Designing a minibinder for a gamma-glutamylcyclotransferase

How does a small helical protein cover greasy side chains without stranding the polar groups among them? That is the problem posed by this site on gamma-glutamylcyclotransferase from Methanohalophilus, where phenylalanines, leucines and isoleucines lie beside charged residues and stretches of loop. Burying hydrocarbon generally pays, but a polar group that loses its water needs a new partner. Every structure and every verdict on binding here is a prediction drawn from a modelled interface, not a measurement.

The target sequence is: MDIFVYGTLKKGFPNHHIIKDSVFIGKDTTADQYCMFDLGSFPAVVNTGNRCNIKGEVYCIDSDMLNSLDILEGKFFTRKKVKLESNREAWMYFLDTSACNTSNFPLIPNGDWNK

The starting minibinder, 92 residues long, is: MNKEDVREVFKELFEKLKNNPDLKIAYFIMSENAEKIEKEVEELFKKEEELAEVEVLRFVRDLTLAILKENLSDDEYYKVLEEVLEAIFEVV

Folding the sequences together gives this model.
């Protein structure tokens, strides 16, 4: 199964070691639009807006890895299947609306978190 | 959540690690790194007096995992990983 990652799990970022042994499929972009916010040391995408397509990376993972990622992300983030521009479907983690007031954080207008 | 709240989160985390026999090695490693943890908490609050709960959760999680990853073999790290994450989510 495929996962789309847009934050600290991306290659070259702090949590990549958790998925580093999974098969890298390629860079991709969400087919639908969302809002991405800058929470400082990590980005967060919410499912309630439509400002930009989200840029990220796709990995092929097994069910054990998916369970580990659910545990890793579990509080405040929930996964949903999304369509990608490549016509793939992938799991993607969204910030729950109860986790914080996103109006307190800068918008990332191009959907591409680099730092 | 303010700096003192985050200190209390780590205190509660240490207690959960201490009280779980399967996490004794994680408790030992985290205890040996208490000064590093305090320095990182001080640094976290240099610009802001308060952070959202999700910011605190991610900070506590990522710092704890980084410390354990650096100080445990791969086998030891992945053996404790899920229980350590569960403990973190119970205290935040």
């Amino acid at each position: 199964m495929d996962i789309f990652v847009y934050g600290t799990l991306k290659k070259g970022f702090p949590n990549h070691h958790i998925i580093k042994d999974s098969v890298f499929i390629g860079k991709d972009t969400t087919a639908d639009q969302y809002c991405m916010f800058d929470l400082g040391s990590f980005p967060a995408v919410v499912n309630t807006g439509n400002r930009c397509n989200i840029k990220g990376e796709v990995y092929c993972i097994d069910s054990d890895m998916l369970n580990s990622l659910d545990i890793l992300e579990g509080k405040f983030f929930t996964r949903k299947k999304v369509k990608l521009e490549s016509n793939r479907e992938a799991w993607m983690y969204f910030l729950d609306t109860s986790a914080c007031n996103t109006s307190n954080f800068p918008l990332i207008p191009n959907g591409d978190w680099n730092k | 959540m303010n700096k003192e709240d985050v200190r209390e989160v780590f205190k509660e985390l240490f207690e959960k690690l201490k009280n779980n026999p399967d996490l004794k090695i994680a408790y030992f490693i985290m205890s040996e790194n208490a000064e590093k943890i305090e320095k990182e908490v001080e640094e976290l609050f240099k610009k802001e007096e308060e952070l959202a709960e999700v910011e605190v959760l991610r900070f506590v999680r990522d710092l704890t995992l980084a410390i354990l990853k650096e100080n445990l073999s791969d086998d030891e790290y992945y053996k404790v990983l899920e229980e350590v994450l569960e403990a973190i989510f119970e205290v935040v």

The binder meets the target mainly through its third and fourth helices. Each variant is made from the parent, meaning the best design so far, and is compared with it. All edits are to the binder.

Q: Which is predicted to bind more strongly, A52W/Y77K or the parent?

A: The parent, by a wide margin. Its A52, in a loop, just grazes target C100 and F105, while its Y77, on helix 4, hydrogen bonds to target H17. The variant cannot be placed reliably on the target. Tryptophan may crowd the loop, or lysine may be a poor substitute for tyrosine, but the pair does not separate these effects. Both edits are dropped.

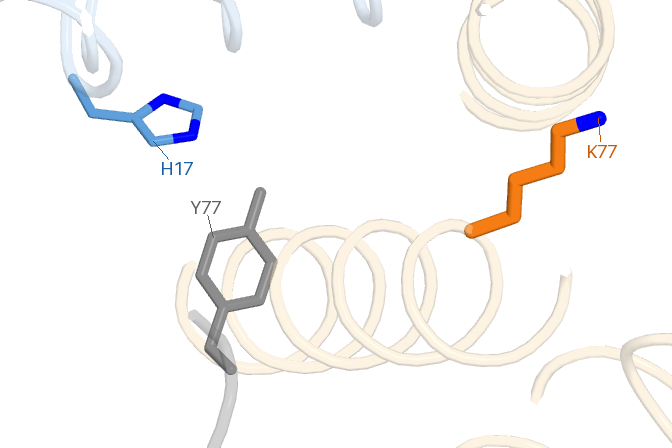
Y77K beside target H17, with the variant laid onto the parent's pose, the old side chain in gray, the new one in orange and the target residue in blue. Dashes in these pictures mark polar contacts in a single prediction; the text goes by what most predictions agree on, which may be fewer bonds.

Q: Is A52L expected to be worse at binding than the parent?

A: Yes, it is worse. Alanine's glancing contact with target C100 and F105 gives way to a model with no dependable binding position. Both larger residues tried here appear in losing variants, which suggests that the loop has little spare room. Alanine stays.

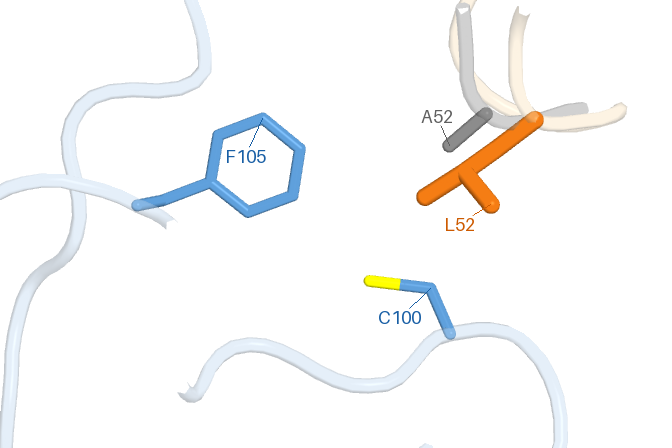
A52L near target C100 and F105.

Q: How does K69Y alter the modelled interaction?

A: It enhances it, and the variant becomes the parent. On helix 3, lysine and tyrosine both rest against target H17, but an aromatic ring plausibly offers the histidine a broader, less mobile surface. Elsewhere, binder D74 gains a salt bridge to target K20, while binder R58 loses its bridge to target E73.

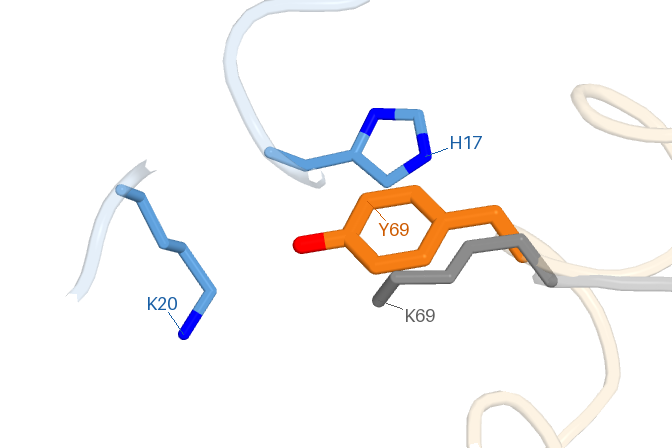
K69Y with target H17 and K20.

Q: Does Y69T compromise predicted binding?

A: Yes, severely, so tyrosine remains. The parent's ring lies against target H17, whereas the threonine variant has no trustworthy docked arrangement. Threonine is short and branches close to the backbone, so it may lack the reach that lysine and tyrosine share, and it is also less comfortable in a helix.

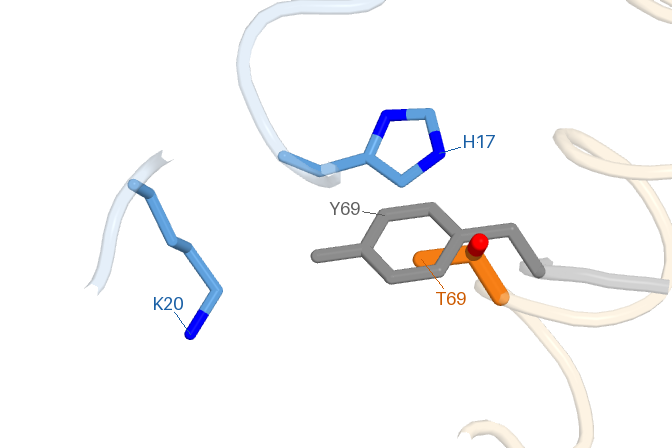
Y69T with target H17 and K20.

Q: Is E55Q favourable or unfavourable for binding?

A: Favourable, by prediction, and it is carried forward. This helix 3 position keeps its contact with target F105 and adds a hydrogen bond to the backbone of target L39. Glutamine is about the size of glutamate, but its amide can donate to a backbone carbonyl, which a carboxylate cannot. That probably explains the gain, which comes even though binder D74 loses its salt bridge to target K20.

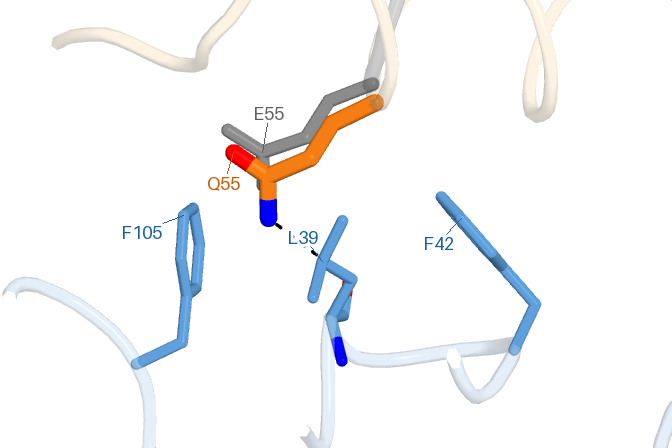
E55Q among target L39, F42 and F105.

Q: In what direction, if any, does R61K move computed binding?

A: Downward, and the parent keeps arginine. From helix 3, either residue leans on target L72 and hydrogen bonds to its backbone. Lysine preserves the charge while giving up the broad, flat guanidinium group, but the contacts themselves do not explain the decline.

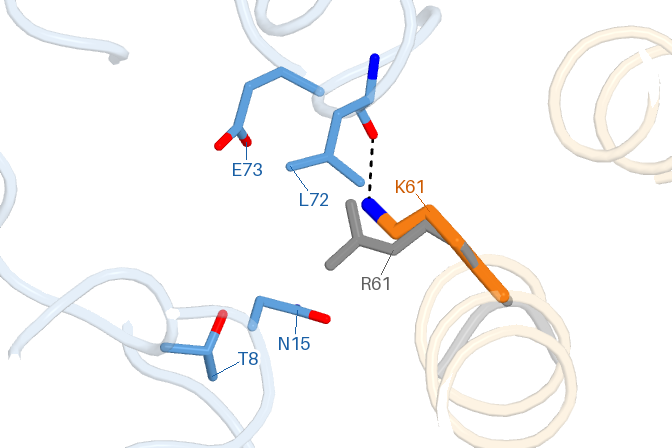
R61K with target T8, N15, L72 and E73.

Q: Which ranks higher for predicted binding, R58I or the parent?

A: Neither; they look equivalent, and the parent stands. Isoleucine, on helix 3, keeps arginine's contact with target F42 but cannot make its hydrogen bond to target T8. Meanwhile binder D74 regains its bridge to target K20. Either the nonpolar contact is what counts at this position, or the polar loss and gain roughly cancel.

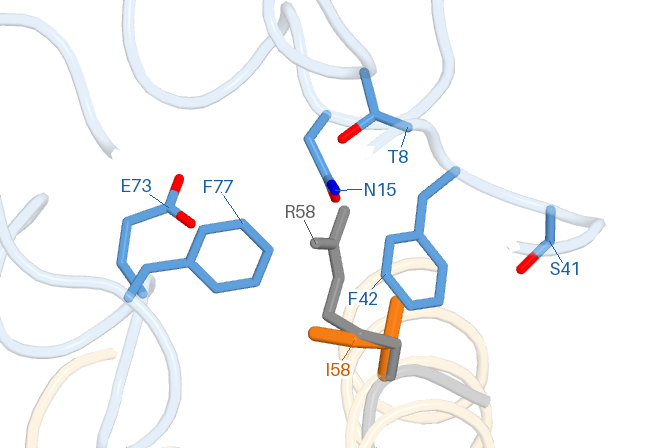
R58I among target T8, N15, F42, E73 and F77.

Q: Is F89E a worse binder than the parent?

A: No, it is predicted to be better, and it becomes the parent. Phenylalanine on helix 4 touches target G74, while glutamate touches both G74 and K75 and hydrogen bonds to the K75 backbone. This target loop seems to suit a partner that can accept a hydrogen bond. Binder R58 also shifts, trading its bond to target T8 for a salt bridge and a backbone hydrogen bond with target E73, so part of the benefit may be indirect.

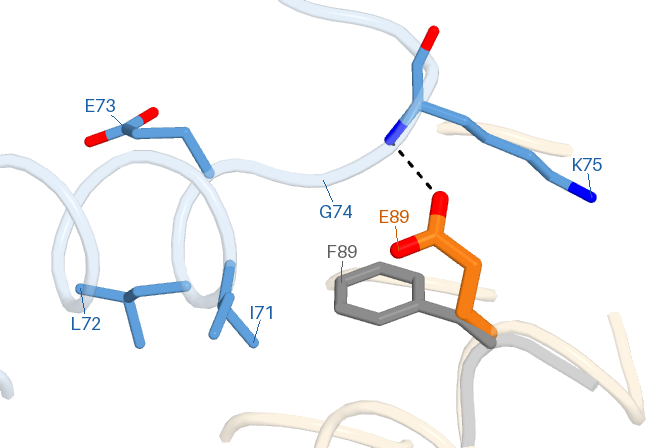
F89E alongside target I71, L72, E73, G74 and K75.

Q: What does V92W do to the modelled interaction?

A: It diminishes it, so valine stays. At the binder's tail, valine only brushes target K75, whereas tryptophan settles against K75 and F76. Other contacts appear too, including binder L65 with target I18. However, binder E89 stops packing against target K75, and hydrogen bonds vanish between binder R58 and target E73 and between binder E82 and target S68. The bulky ring may win its surface by shifting the rest of the interface.

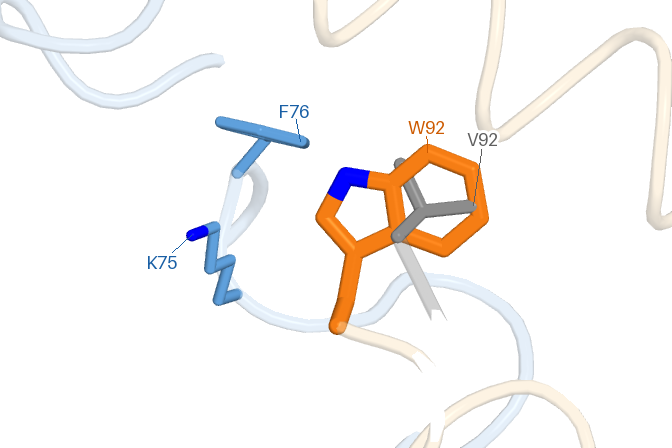
V92W by target K75 and F76, with the parent laid onto the variant's pose.

Q: Does R61Q compromise binding relative to the parent?

A: Yes, the predicted loss is large, and the edit is dropped. Like arginine, glutamine contacts target L72 and bonds to its backbone, but it carries no charge. Nearby, binder R58 loses its bond to the backbone of target E73, and binder E82 switches from target S68 to N67. Target L72 lies near the end of a helix, where carbonyl oxygens tend to be exposed, so a positive charge may matter here.

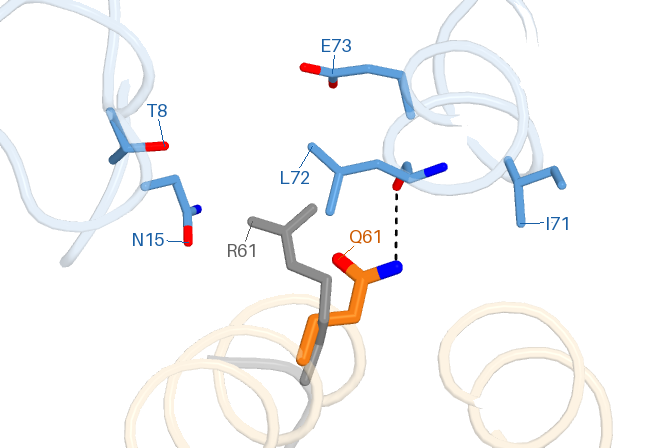
R61Q with target T8, N15, I71, L72 and E73.

Q: Does E53P/L81V count as favourable or unfavourable for binding?

A: Unfavourable in the model, and neither edit is kept. Proline on helix 3 touches target F76 just as glutamate does, but valine on helix 4 loses leucine's steady contact with target I18. Binder L57 also leaves target K75. The shorter side chain may open a gap, or proline may distort the backbone; this variant cannot tell us which.

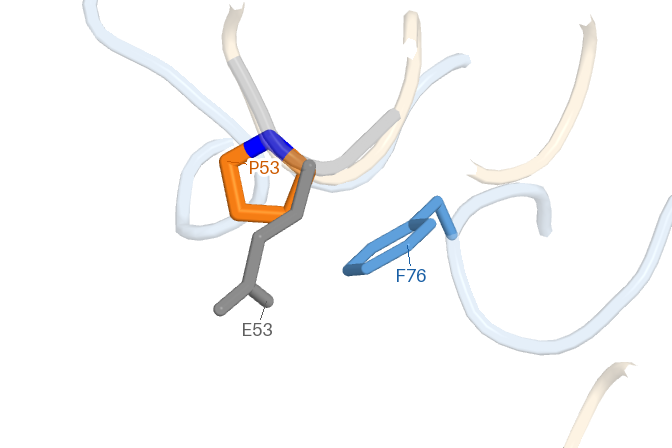
E53P next to target F76.

Q: Which way, if any, does Y78F/E82D move expected binding?

A: Upward, and both helix 4 edits are carried forward. Binder Y78 hydrogen bonds to the backbone of target H17, whereas phenylalanine, lacking the hydroxyl, rests on target I18. Aspartate preserves glutamate's hydrogen bond to target S68 and its contact with I71, and packs against S68 as well. Binder E86 now meets target I71, and binder D74 pairs with target K20. The helix may be seated more snugly, though neither edit can be credited alone.

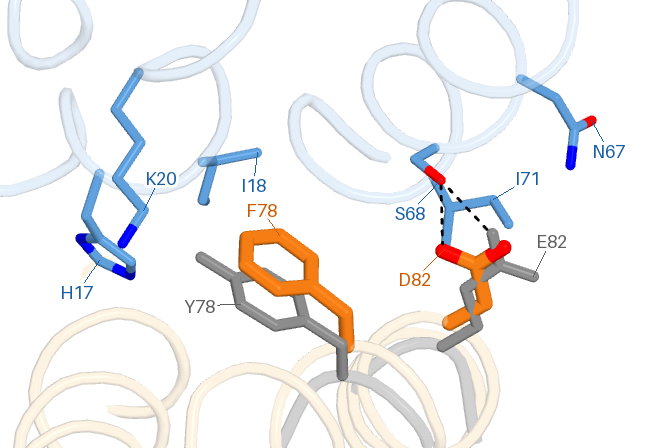
Y78F/E82D with target H17, I18, K20, N67, S68 and I71.

Q: Between R61Y and the parent, which is computed to bind more strongly?

A: The parent, by far, so it stays. Tyrosine still touches target L72, but its hydrogen bond goes to the backbone of I71 instead, and binder R58 loses its bond to the backbone of target E73. As with glutamine, a neutral donor fares badly, which strengthens the inference that this spot prefers a cation.

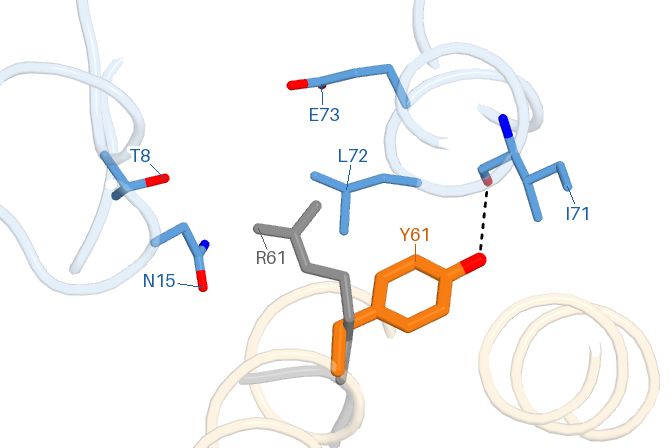
R61Y with target T8, N15, I71, L72 and E73.

Q: Is V54E predicted to bind worse than the parent?

A: Yes, much worse, and valine is retained. On helix 3 it nestles among target F42, F76 and C100. Glutamate keeps F76 and C100 but loses F42, as does neighbouring binder Q55, while binder R58 parts from target F77. The likely cost is stripping water from a carboxylate in greasy surroundings that offer little in return.

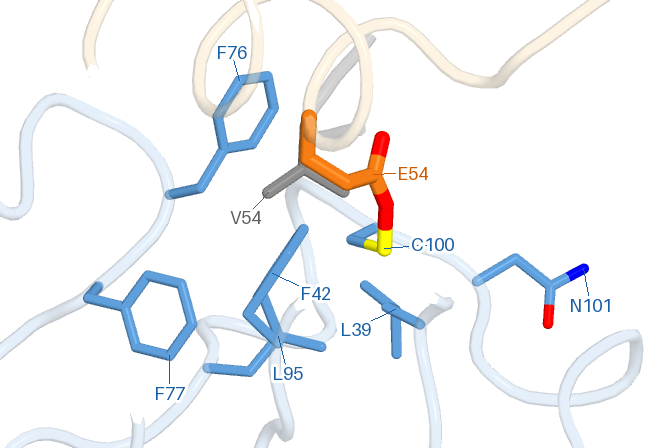
V54E among target L39, F42, F76, F77, L95 and C100.

Q: How does F78P change the interaction with the target?

A: The predicted interaction weakens, and phenylalanine stays. Its ring lies on target I18, whereas proline makes no lasting contact, and the bridge from binder D74 to target K20 disappears. Proline also lacks a backbone amide hydrogen, so it may unsettle helix 4 besides removing nonpolar surface.

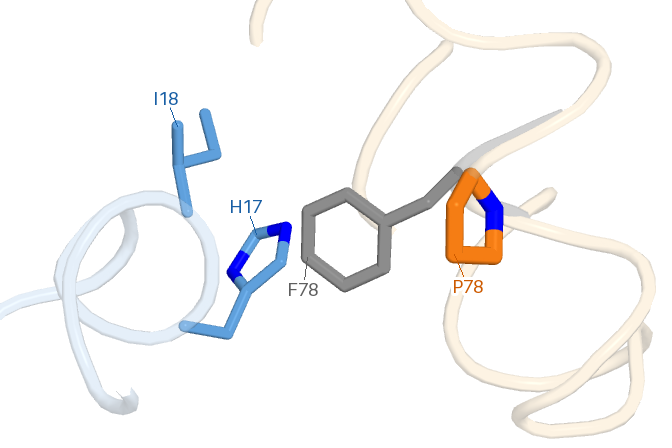
F78P near target H17 and I18.

Q: Does F28E/R61K compromise modelled binding?

A: No, it is an improvement, and both edits are kept. Binder position 28, on helix 2, has no stable contact with the target before or after. Lysine keeps arginine's contacts with target L72 and adds a hydrogen bond to the backbone of target I71. Binder L57 returns to target K75, and binder R58 swaps its backbone bond with target E73 for a bond to target T8. Recall that R61K alone ranks lower in an earlier parent. The difference could come from F28E acting indirectly or from the edits accepted in between, so lysine cannot simply take the credit.

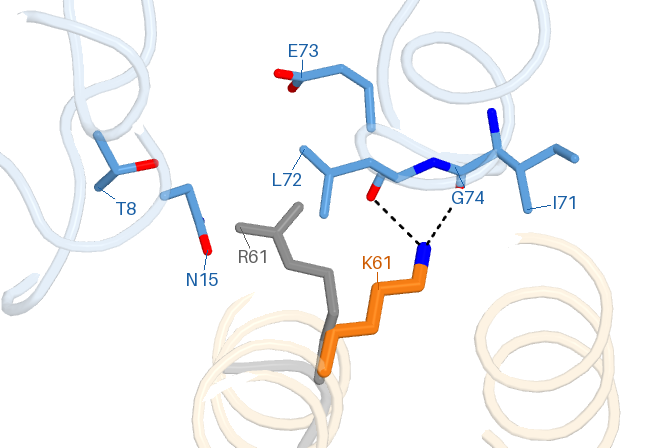
R61K with target T8, N15, I71, L72, E73 and G74.

This variant is the best overall. It carries F28E/E55Q/R61K/K69Y/Y78F/E82D/F89E, its interface is modelled with confidence, and it is predicted to bind far better than the start.

Its sequence is: MNKEDVREVFKELFEKLKNNPDLKIAYEIMSENAEKIEKEVEELFKKEEELAEVQVLRFVKDLTLAILYENLSDDEYFKVLDEVLEAIEEVV

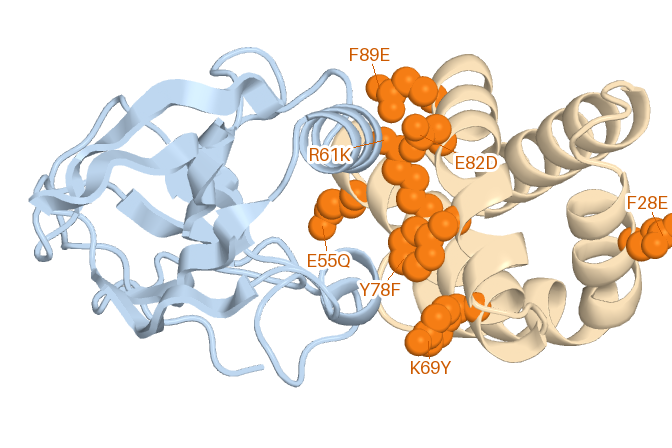
The final complex, with the target in pale blue, the binder in pale orange and the side chains that differ from the start as orange spheres.

So what does this target want from a binder? On helix 3, the predictions favour a compact nonpolar residue at 54 among target F42, F76 and C100, an amide at 55 for the backbone of target L39, and an aromatic ring at 69 against target H17. They favour a positive charge at 61 beside the backbone of target L72, with the choice of arginine or lysine apparently depending on the rest of the design. Position 58 seems more forgiving, since arginine and isoleucine both reach target F42.

On helix 4, the favoured arrangement has tyrosine at 77 facing target H17, phenylalanine at 78 on target I18 together with aspartate at 82 bonded to target S68, leucine retained at 81 and 85, and glutamate at 89 for the backbone of target K75.

The predictions argue against bulk at binder positions 52 and 92, a carboxylate at 54, neutral residues at 61, a short branched side chain at 69 and proline at 78. Overall, they favour well-fitted hydrocarbon against the target's greasy patches and polar partners for its exposed backbone.